The target is the bacterial tRNA threonylcarbamoyladenosine biosynthesis protein TsaE.

Target sequence: MRIELIDESMTRKLGKALARSCPEAPFLVTLTGNLGAGKSHLARAFLKKLGVTDAIPSPTYTLCETYLIRKQLTVSHMDLYRLEDPEELELMGFRDMLDRQGLLIEWPERAGPLLPAADLDLHLMWHDEGRLCALYAKSEKGEQWLDKLKVPKAE

Starting minibinder sequence: SLEARIRRTGRRLAAEKLAELGAELGAENVRFFGSKPTIKGDDIVHTFMFTHRTASGAIRYFLIYVTTPKN

The predicted pose of the binder on its target:
């Protein structure tokens, strides 16, 4: 599935639409694409729609932000851009997070073999003056998620 | 032993970084979560993980790298 994101408003609408059809935890979404392609914008729009409020800016080297949204929904947003060694993820109990939480992971390739197949893989790329998002379901949960997704329309 | 020195140095550096972060972010909001030293040639790279609990209740995990000589 490919969705043209003509501006930042469309990126936010896609994030919200994904959140509205979001399955129960655990779930894994990977975000790939060039620096500045809108990965963080999409992830933040997703989290805000789930009920997360913006937090005070984090210190340098923020690897992961974990949000307790409600009793049975914890979601972590990870940015692995600065990860030097995938084994560093073991310090935070990454395997337990994969089993219990919703995860949004930017730069998933930095995790190497520690990262299983995602439920959804989102590839954001520059396209003309906007962006293109290619969405790939990699599991039955991911397929059901995309089946329920209401594709946003420009207004 | 080399291992004992690495662990001793790591504990000291972690405590120093925790105190610095606590002064900046509030001591009650920051915790030392774990560490991993790695021997890289003539150096030891100490990887420290800390957590910061924000006012909104989010938990941030972040890494600090400190390099020291092996000898």
């Amino acid at each position: 599935m490919r969705i043209e994101l003509i501006d930042e408003s469309m990126t936010r609408k896609l994030g919200k639409a994904l959140a509205r059809s979001c399955p129960e935890a655990p779930f894994l979404v990977t975000l790939t694409g060039n620096l500045g392609a809108g990965k963080s914008h999409l992830a933040r729009a997703f989290l805000k729609k789930l009920g997360v409020t913006d937090a005070i800016p984090s210190p340098t080297y923020t690897l992961c932000e974990t949000y307790l949204i409600r009793k049975q929904l914890t979601v972590s947003h990870m940015d692995l851009y600065r990860l030097e060694d995938p084994e560093e993820l073991e310090l935070m109990g990454f395997r337990d997070m994969l089993d219990r939480q919703g995860l949004l992971i930017e730069w998933p390739e930095r995790a190497g073999p520690l990262l299983p197949a995602a439920d959804l893989d989102l590839h954001l790329m520059w396209h003309d003056e906007g962006r293109l998002c290619a969405l790939y379901a990699k599991s039955e949960k991911g397929e059901q998620w995309l089946d329920k997704l209401k594709v946003p329309k420009a207004e | 032993s080399l291992e004992a020195r690495i662990r001793r140095t790591g504990r000291r550096l972690a405590a120093e970084k925790l105190a610095e972060l606590g002064a900046e972010l509030g001591a009650e909001n920051v915790r030392f979560f774990g560490s991993k030293p790695t021997i890289k040639g003539d150096d030891i790279v100490h990887t420290f993980m800390f957590t910061h609990r924000t006012a909104s209740g989010a938990i941030r995990y972040f890494l600090i790298y400190v390099t020291t000589p092996k000898n």

Every structure and binding outcome described here comes from computation, not from experiment.

## Design 1: F33A

Phe33, on the binder's first strand, rests against Leu91 and Met92 in a target helix. Cutting it back to alanine is predicted to improve binding, so this design becomes the reference, the best so far and the basis for the next change. Ala33 only grazes target Leu91, while binder Lys36 settles against target Glu87. The bulky ring may have been crowding the helix.

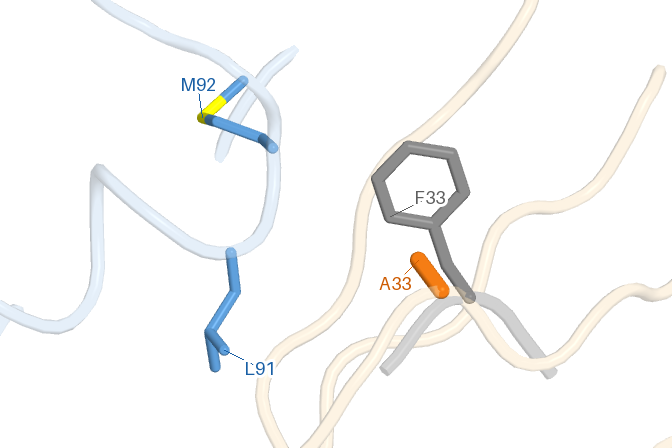
F33A beside target Leu91 and Met92, with the old side chain in gray, the new one in orange and target residues in blue. Throughout, dashed lines are the polar contacts of just the one model drawn; the discussion ignores those that don't recur across predictions.

## Design 2: F62L

On the binder's third strand, leucine replaces Phe62, which touches target Tyr61 and Thr62. The result is a predicted gain, and F62L joins the reference. Leu62 keeps both partners. Binder Leu63 adds a backbone hydrogen bond to target Tyr61 and trades contact with target Glu88 for Leu83, while binder Ile64 reaches target Tyr61. Leucine probably lets the strand sit closer to this loop.

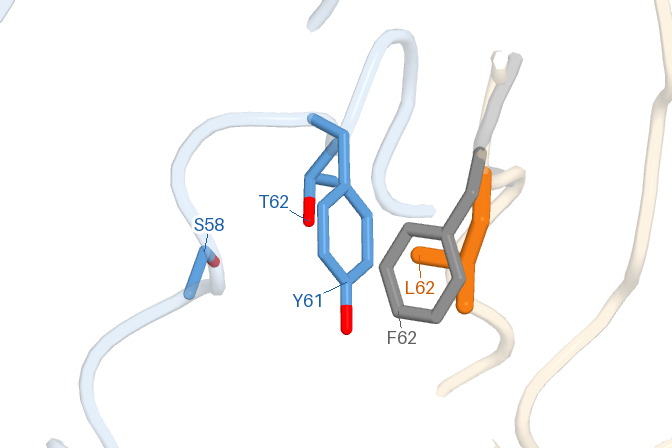
F62L with target Ser58, Tyr61 and Thr62.

## Design 3: L21F and L62F

Two binder leucines become phenylalanine: Leu21 in the first helix, which contacts target Tyr61, and Leu62, which contacts target Tyr61 and Thr62. The pair is predicted to impair binding and is dropped. Phe21 finds no lasting partner, and Phe62 merely brushes the target. Undoing F62L could be enough to explain the loss, so the role of L21F is unclear.

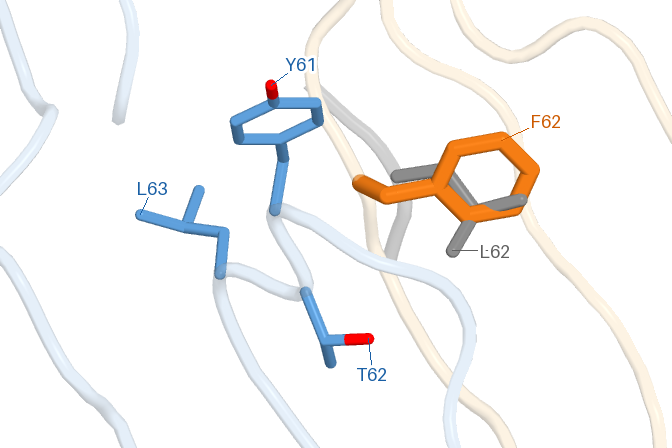
L62F with target Tyr61, Thr62 and Leu63.

## Design 4: R60T

Arg60, on the binder's third strand, hydrogen bonds to the backbone of target Ile56 and Pro57, lies along Ser58, Pro59 and Thr62, and forms a salt bridge with Glu65. Replacing it with threonine brings a large predicted loss, and the reference stands. Thr60 touches only target Glu65, with no salt bridge. It likely lacks both the reach and the positive charge that this site favors.

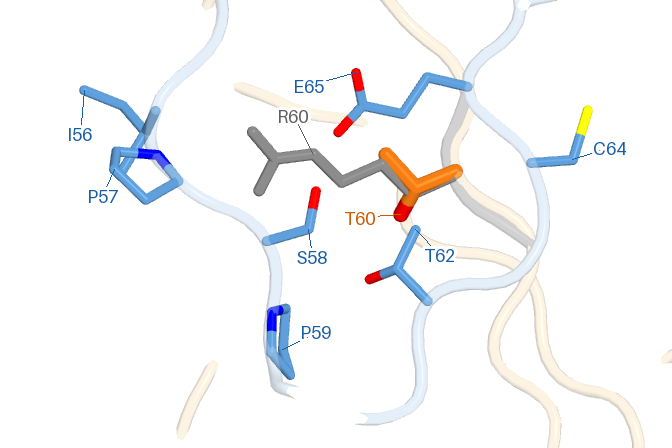
R60T with target Ile56, Pro57, Ser58, Pro59, Thr62 and Glu65.

## Design 5: A58N

Ala58, early in the binder's third strand, sits against target Tyr67 and here becomes asparagine. Predicted binding is about the same, so alanine stays. Asn58 touches target Glu65 as well as Tyr67, but binder Tyr65 loses a hydrogen bond to the backbone of target Arg82. These shifts may offset each other.

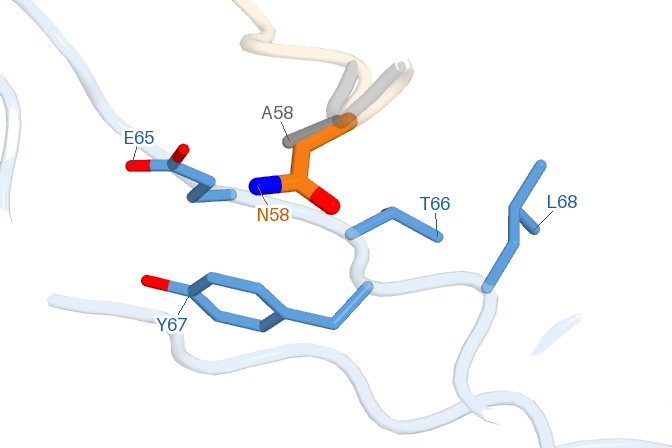
A58N near target Glu65, Thr66, Tyr67 and Leu68.

## Design 6: K36R

Lys36, on the binder's first strand, forms a salt bridge with target Asp85. Arginine in its place leaves predicted binding essentially unchanged and is not kept. Arg36 holds the bridge and leans on target Glu87, while the bond from binder Tyr65 to target Arg82 again disappears. Either positive side chain seems to suit this acidic patch.

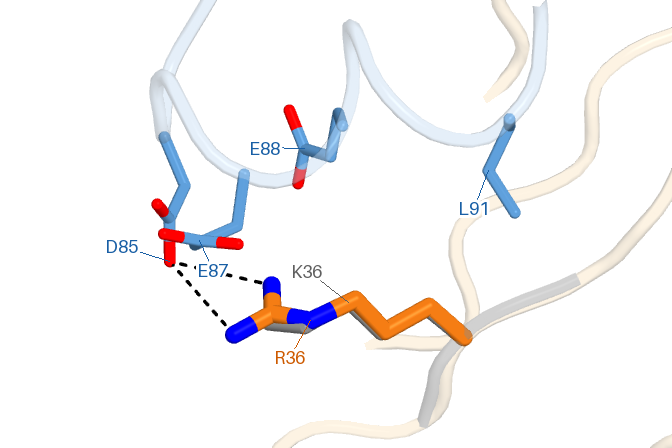
K36R near target Asp85, Glu87, Glu88 and Leu91.

## Design 7: I59N and L62I

Binder Ile59, whose backbone pairs with target Thr66, becomes asparagine, and Leu62, next to target Tyr61 and Thr62, becomes isoleucine. Together these third-strand changes are predicted to impair binding severely, and neither is retained. Asn59 preserves the backbone bond, but Ile62 loses target Thr62, and binder Met49 shifts from target Met92 to Leu63. Altered side-chain branching at 62 or asparagine's weaker preference for strands may contribute, though the contacts hardly explain so large a drop.

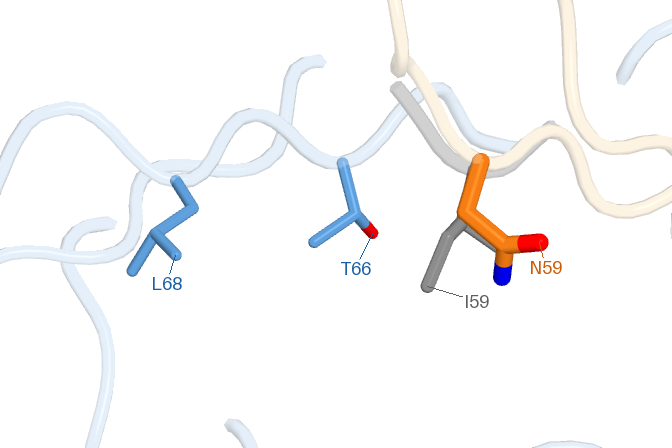
I59N beside target Thr66 and Leu68.

## Design 8: R60Y and L62K

Tyrosine replaces binder Arg60, which grips the target's Ile56 to Pro59 loop and Glu65, and lysine replaces Leu62, which meets target Tyr61 and Thr62. A predicted loss follows, leaving the reference as it is. Tyr60 lies against target Pro57, Thr62, Glu65 and Tyr67 without arginine's hydrogen bonds or salt bridge. Lys62 hydrogen bonds to target Thr62 but leaves Tyr61. Either change, or both, could be responsible.

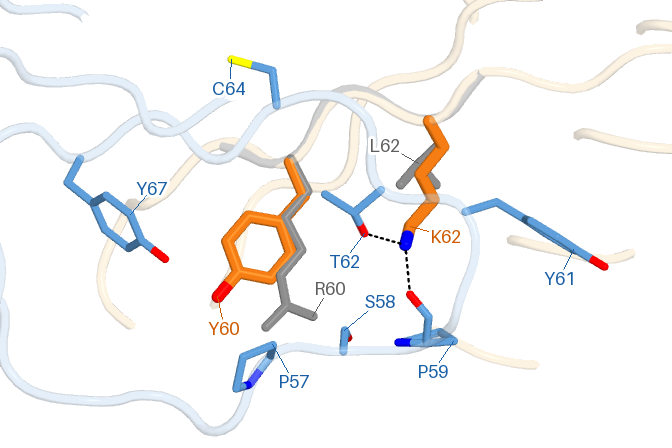
R60Y and L62K with target residues including Pro57, Tyr61, Thr62 and Tyr67.

## Design 9: T38R and T47A

Thr38, on the binder's first strand, has no persistent target contact and becomes arginine. Thr47, on the second strand, hydrogen bonds to target Glu88 and becomes alanine. This combination is predicted to improve binding, and both changes enter the reference.

Arg38 forms salt bridges with target Glu84 and Glu88. Ala47 still touches Glu88, and binder Lys36 now lies along target Glu87 and Glu88. The new charge pairs plausibly outweigh the hydrogen bonds lost from Thr47 and between binder Tyr65 and target Arg82. Alanine may also make room for arginine, but neither change is tested alone.

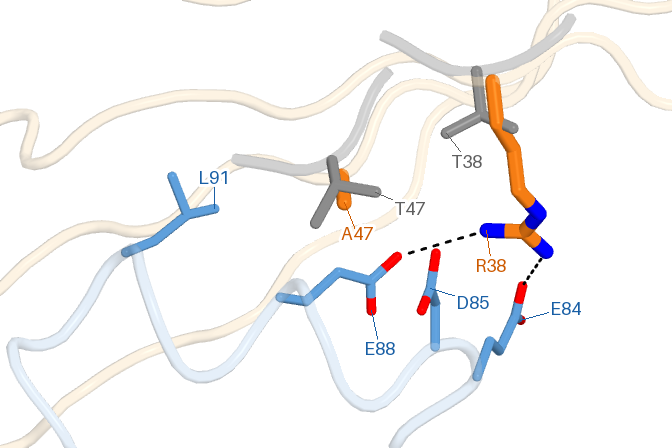
T38R and T47A with target Glu84, Asp85, Glu88 and Leu91.

## Design 10: L62E

Glutamate takes the place of binder Leu62 against target Tyr61 and Thr62. The outcome is a predicted loss, so leucine remains. Glu62 touches only Thr62, and binder Arg60 loses its hydrogen bonds to target Ile56 and Pro57 along with its contact to Ser58. A carboxylate is probably a poor partner for the target's aromatic ring, and it may also draw Arg60 away from the loop.

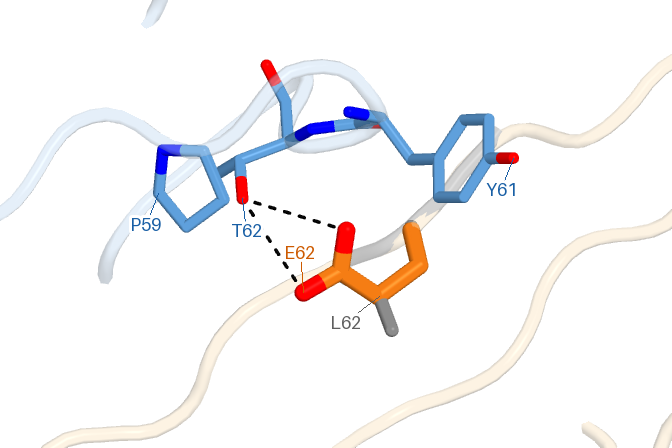
L62E beside target Pro59, Tyr61 and Thr62.

## Design 11: L63F

Binder Leu63, on the third strand, nestles against target Leu63 and Leu83 while its backbone bonds to target Tyr61. Phenylalanine here is predicted to impair binding greatly and is discarded. Phe63 keeps all these contacts and even adds target Glu88, so the contacts do not explain the result. The rigid ring may be too large to fit comfortably.

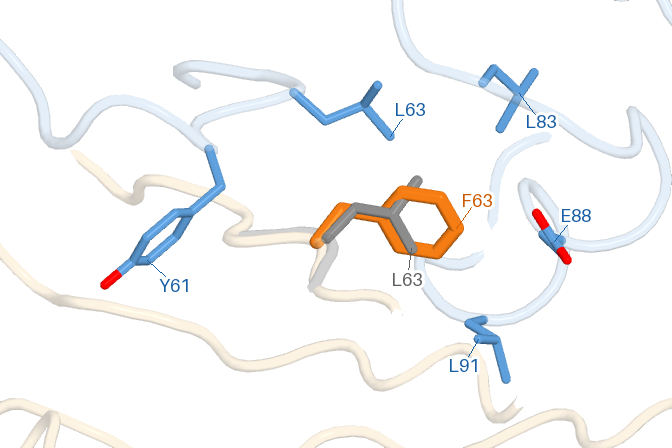
L63F among target Tyr61, Leu63, Leu83, Glu88 and Leu91.

## Design 12: L63N

The same binder leucine, in contact with target Leu63 and Leu83, now becomes asparagine. The reference is retained, as this gives a predicted loss, though a smaller one than phenylalanine. Asn63 keeps the backbone bond and the contact with target Leu63, and it hydrogen bonds to Glu88, but it no longer reaches Leu83. The polar bond apparently does not repay the lost hydrophobic fit.

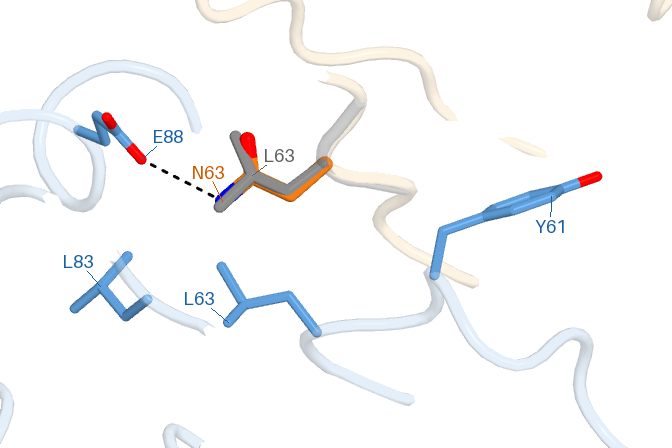
L63N among target Tyr61, Leu63, Leu83 and Glu88.

## Design 13: G34A and A58P

Gly34, on the binder's first strand, skims target Leu91 and becomes alanine, while Ala58, against target Tyr67, becomes proline. The predicted loss is large, and both are dropped. The complex cannot be modelled reliably, so the new contacts are unknown. Proline may distort the strand that pairs with the target, or position 34 may need glycine's flexibility.

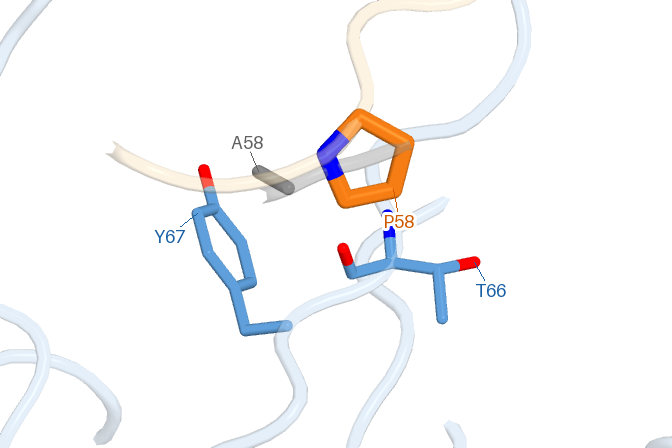
A58P, overlaid on the earlier design's pose, near target Thr66 and Tyr67.

## Design 14: V45N and L62S

Asparagine replaces Val45, which lightly touches target Glu84 from the binder's second strand, and serine replaces Leu62 beside target Tyr61 and Thr62. These changes are predicted to impair binding and are not carried forward. Asn45 hydrogen bonds to Glu84, but binder Arg38 loses its salt bridge there. Ser62 gives up target Thr62, and binder Tyr61 loses target Met97, although binder Lys36 gains a bridge to target Glu90. Competition for Glu84 and a smaller side chain at 62 are both plausible causes.

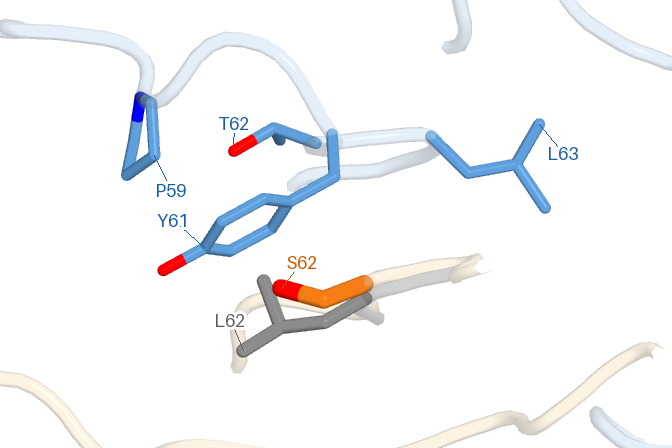
L62S with target Pro59, Tyr61, Thr62 and Leu63.

## Design 15: K36R alongside Arg38

In the current reference, binder Lys36 forms a salt bridge with target Glu87 and touches Glu88. Arginine makes little difference to predicted binding, so lysine stays. Arg36 bridges instead to target Asp85 and Glu88 and contacts Glu87 and Leu91. The acidic patch seems to offer several roughly equivalent ways to pair a positive charge.

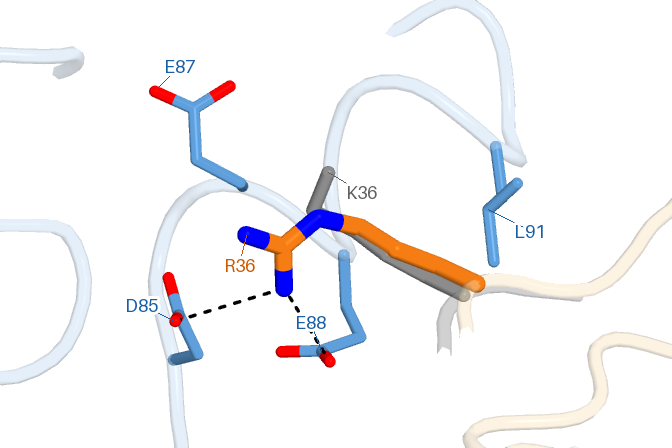
K36R with target Asp85, Glu87, Glu88 and Leu91.

## Design 16: S35A and K36R

On the binder's first strand, Ser35, at the fringe of target Leu91, becomes alanine, and Lys36, paired with target Glu87, becomes arginine. The prediction is about level with the reference, and neither change is adopted. Ala35 remains marginal, Arg36 bridges to target Asp85 and Glu88, and binder Tyr65 loses a hydrogen bond to Glu88. Since K36R alone is neutral, S35A probably matters little.

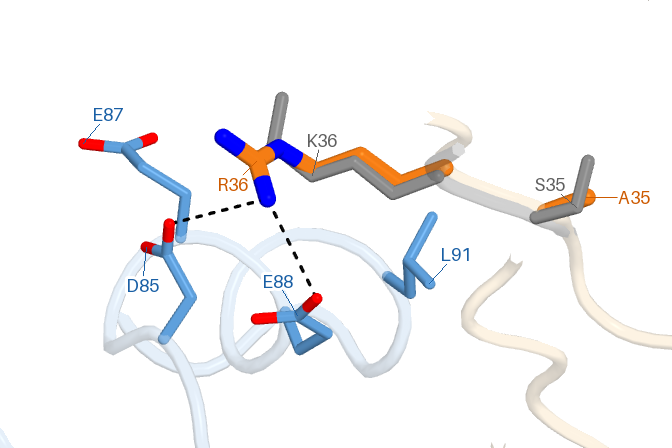
S35A and K36R with target Asp85, Glu87, Glu88 and Leu91.

## The final design and what the predictions favor

Design 9 is the best overall. It carries F33A, T38R, T47A and F62L, has a confidently modelled interface, and shows a large predicted gain over the start.

Final sequence: SLEARIRRTGRRLAAEKLAELGAELGAENVRFAGSKPRIKGDDIVHAFMFTHRTASGAIRYLLIYVTTPKN

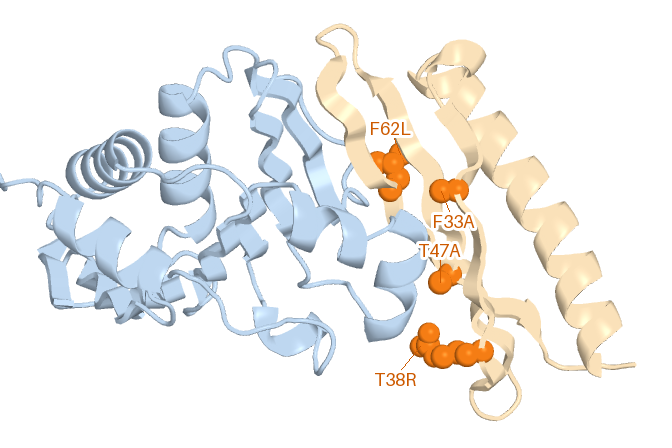
The final complex, with the target in pale blue, the binder in pale orange and side chains that differ from the start as orange spheres.

The predictions favor a binder whose third strand pairs with the target's backbone between Tyr61 and Thr66, through binder Ile59, Tyr61 and Leu63. Along this strand, position 60 does best with arginine, which reaches both the target's loop backbone and Glu65. Positions 62 and 63 favor leucine, hydrophobic but less bulky than phenylalanine.

Binder Met49 and Tyr61 cover the target's hydrophobic Leu91, Met92 and Met97, while nearby position 33 does better small. The target's acidic Glu84, Glu87 and Glu88 are met by binder Tyr65, by Arg38 combined with Ala47, and by either lysine or arginine at 36.

The models argue against phenylalanine at binder positions 33, 62 or 63, a short side chain at 60, a negative charge at 62 and a polar amide at 63. Proline at 58, asparagine at 59 and alanine at 34 also call for caution, though each appears only alongside another change.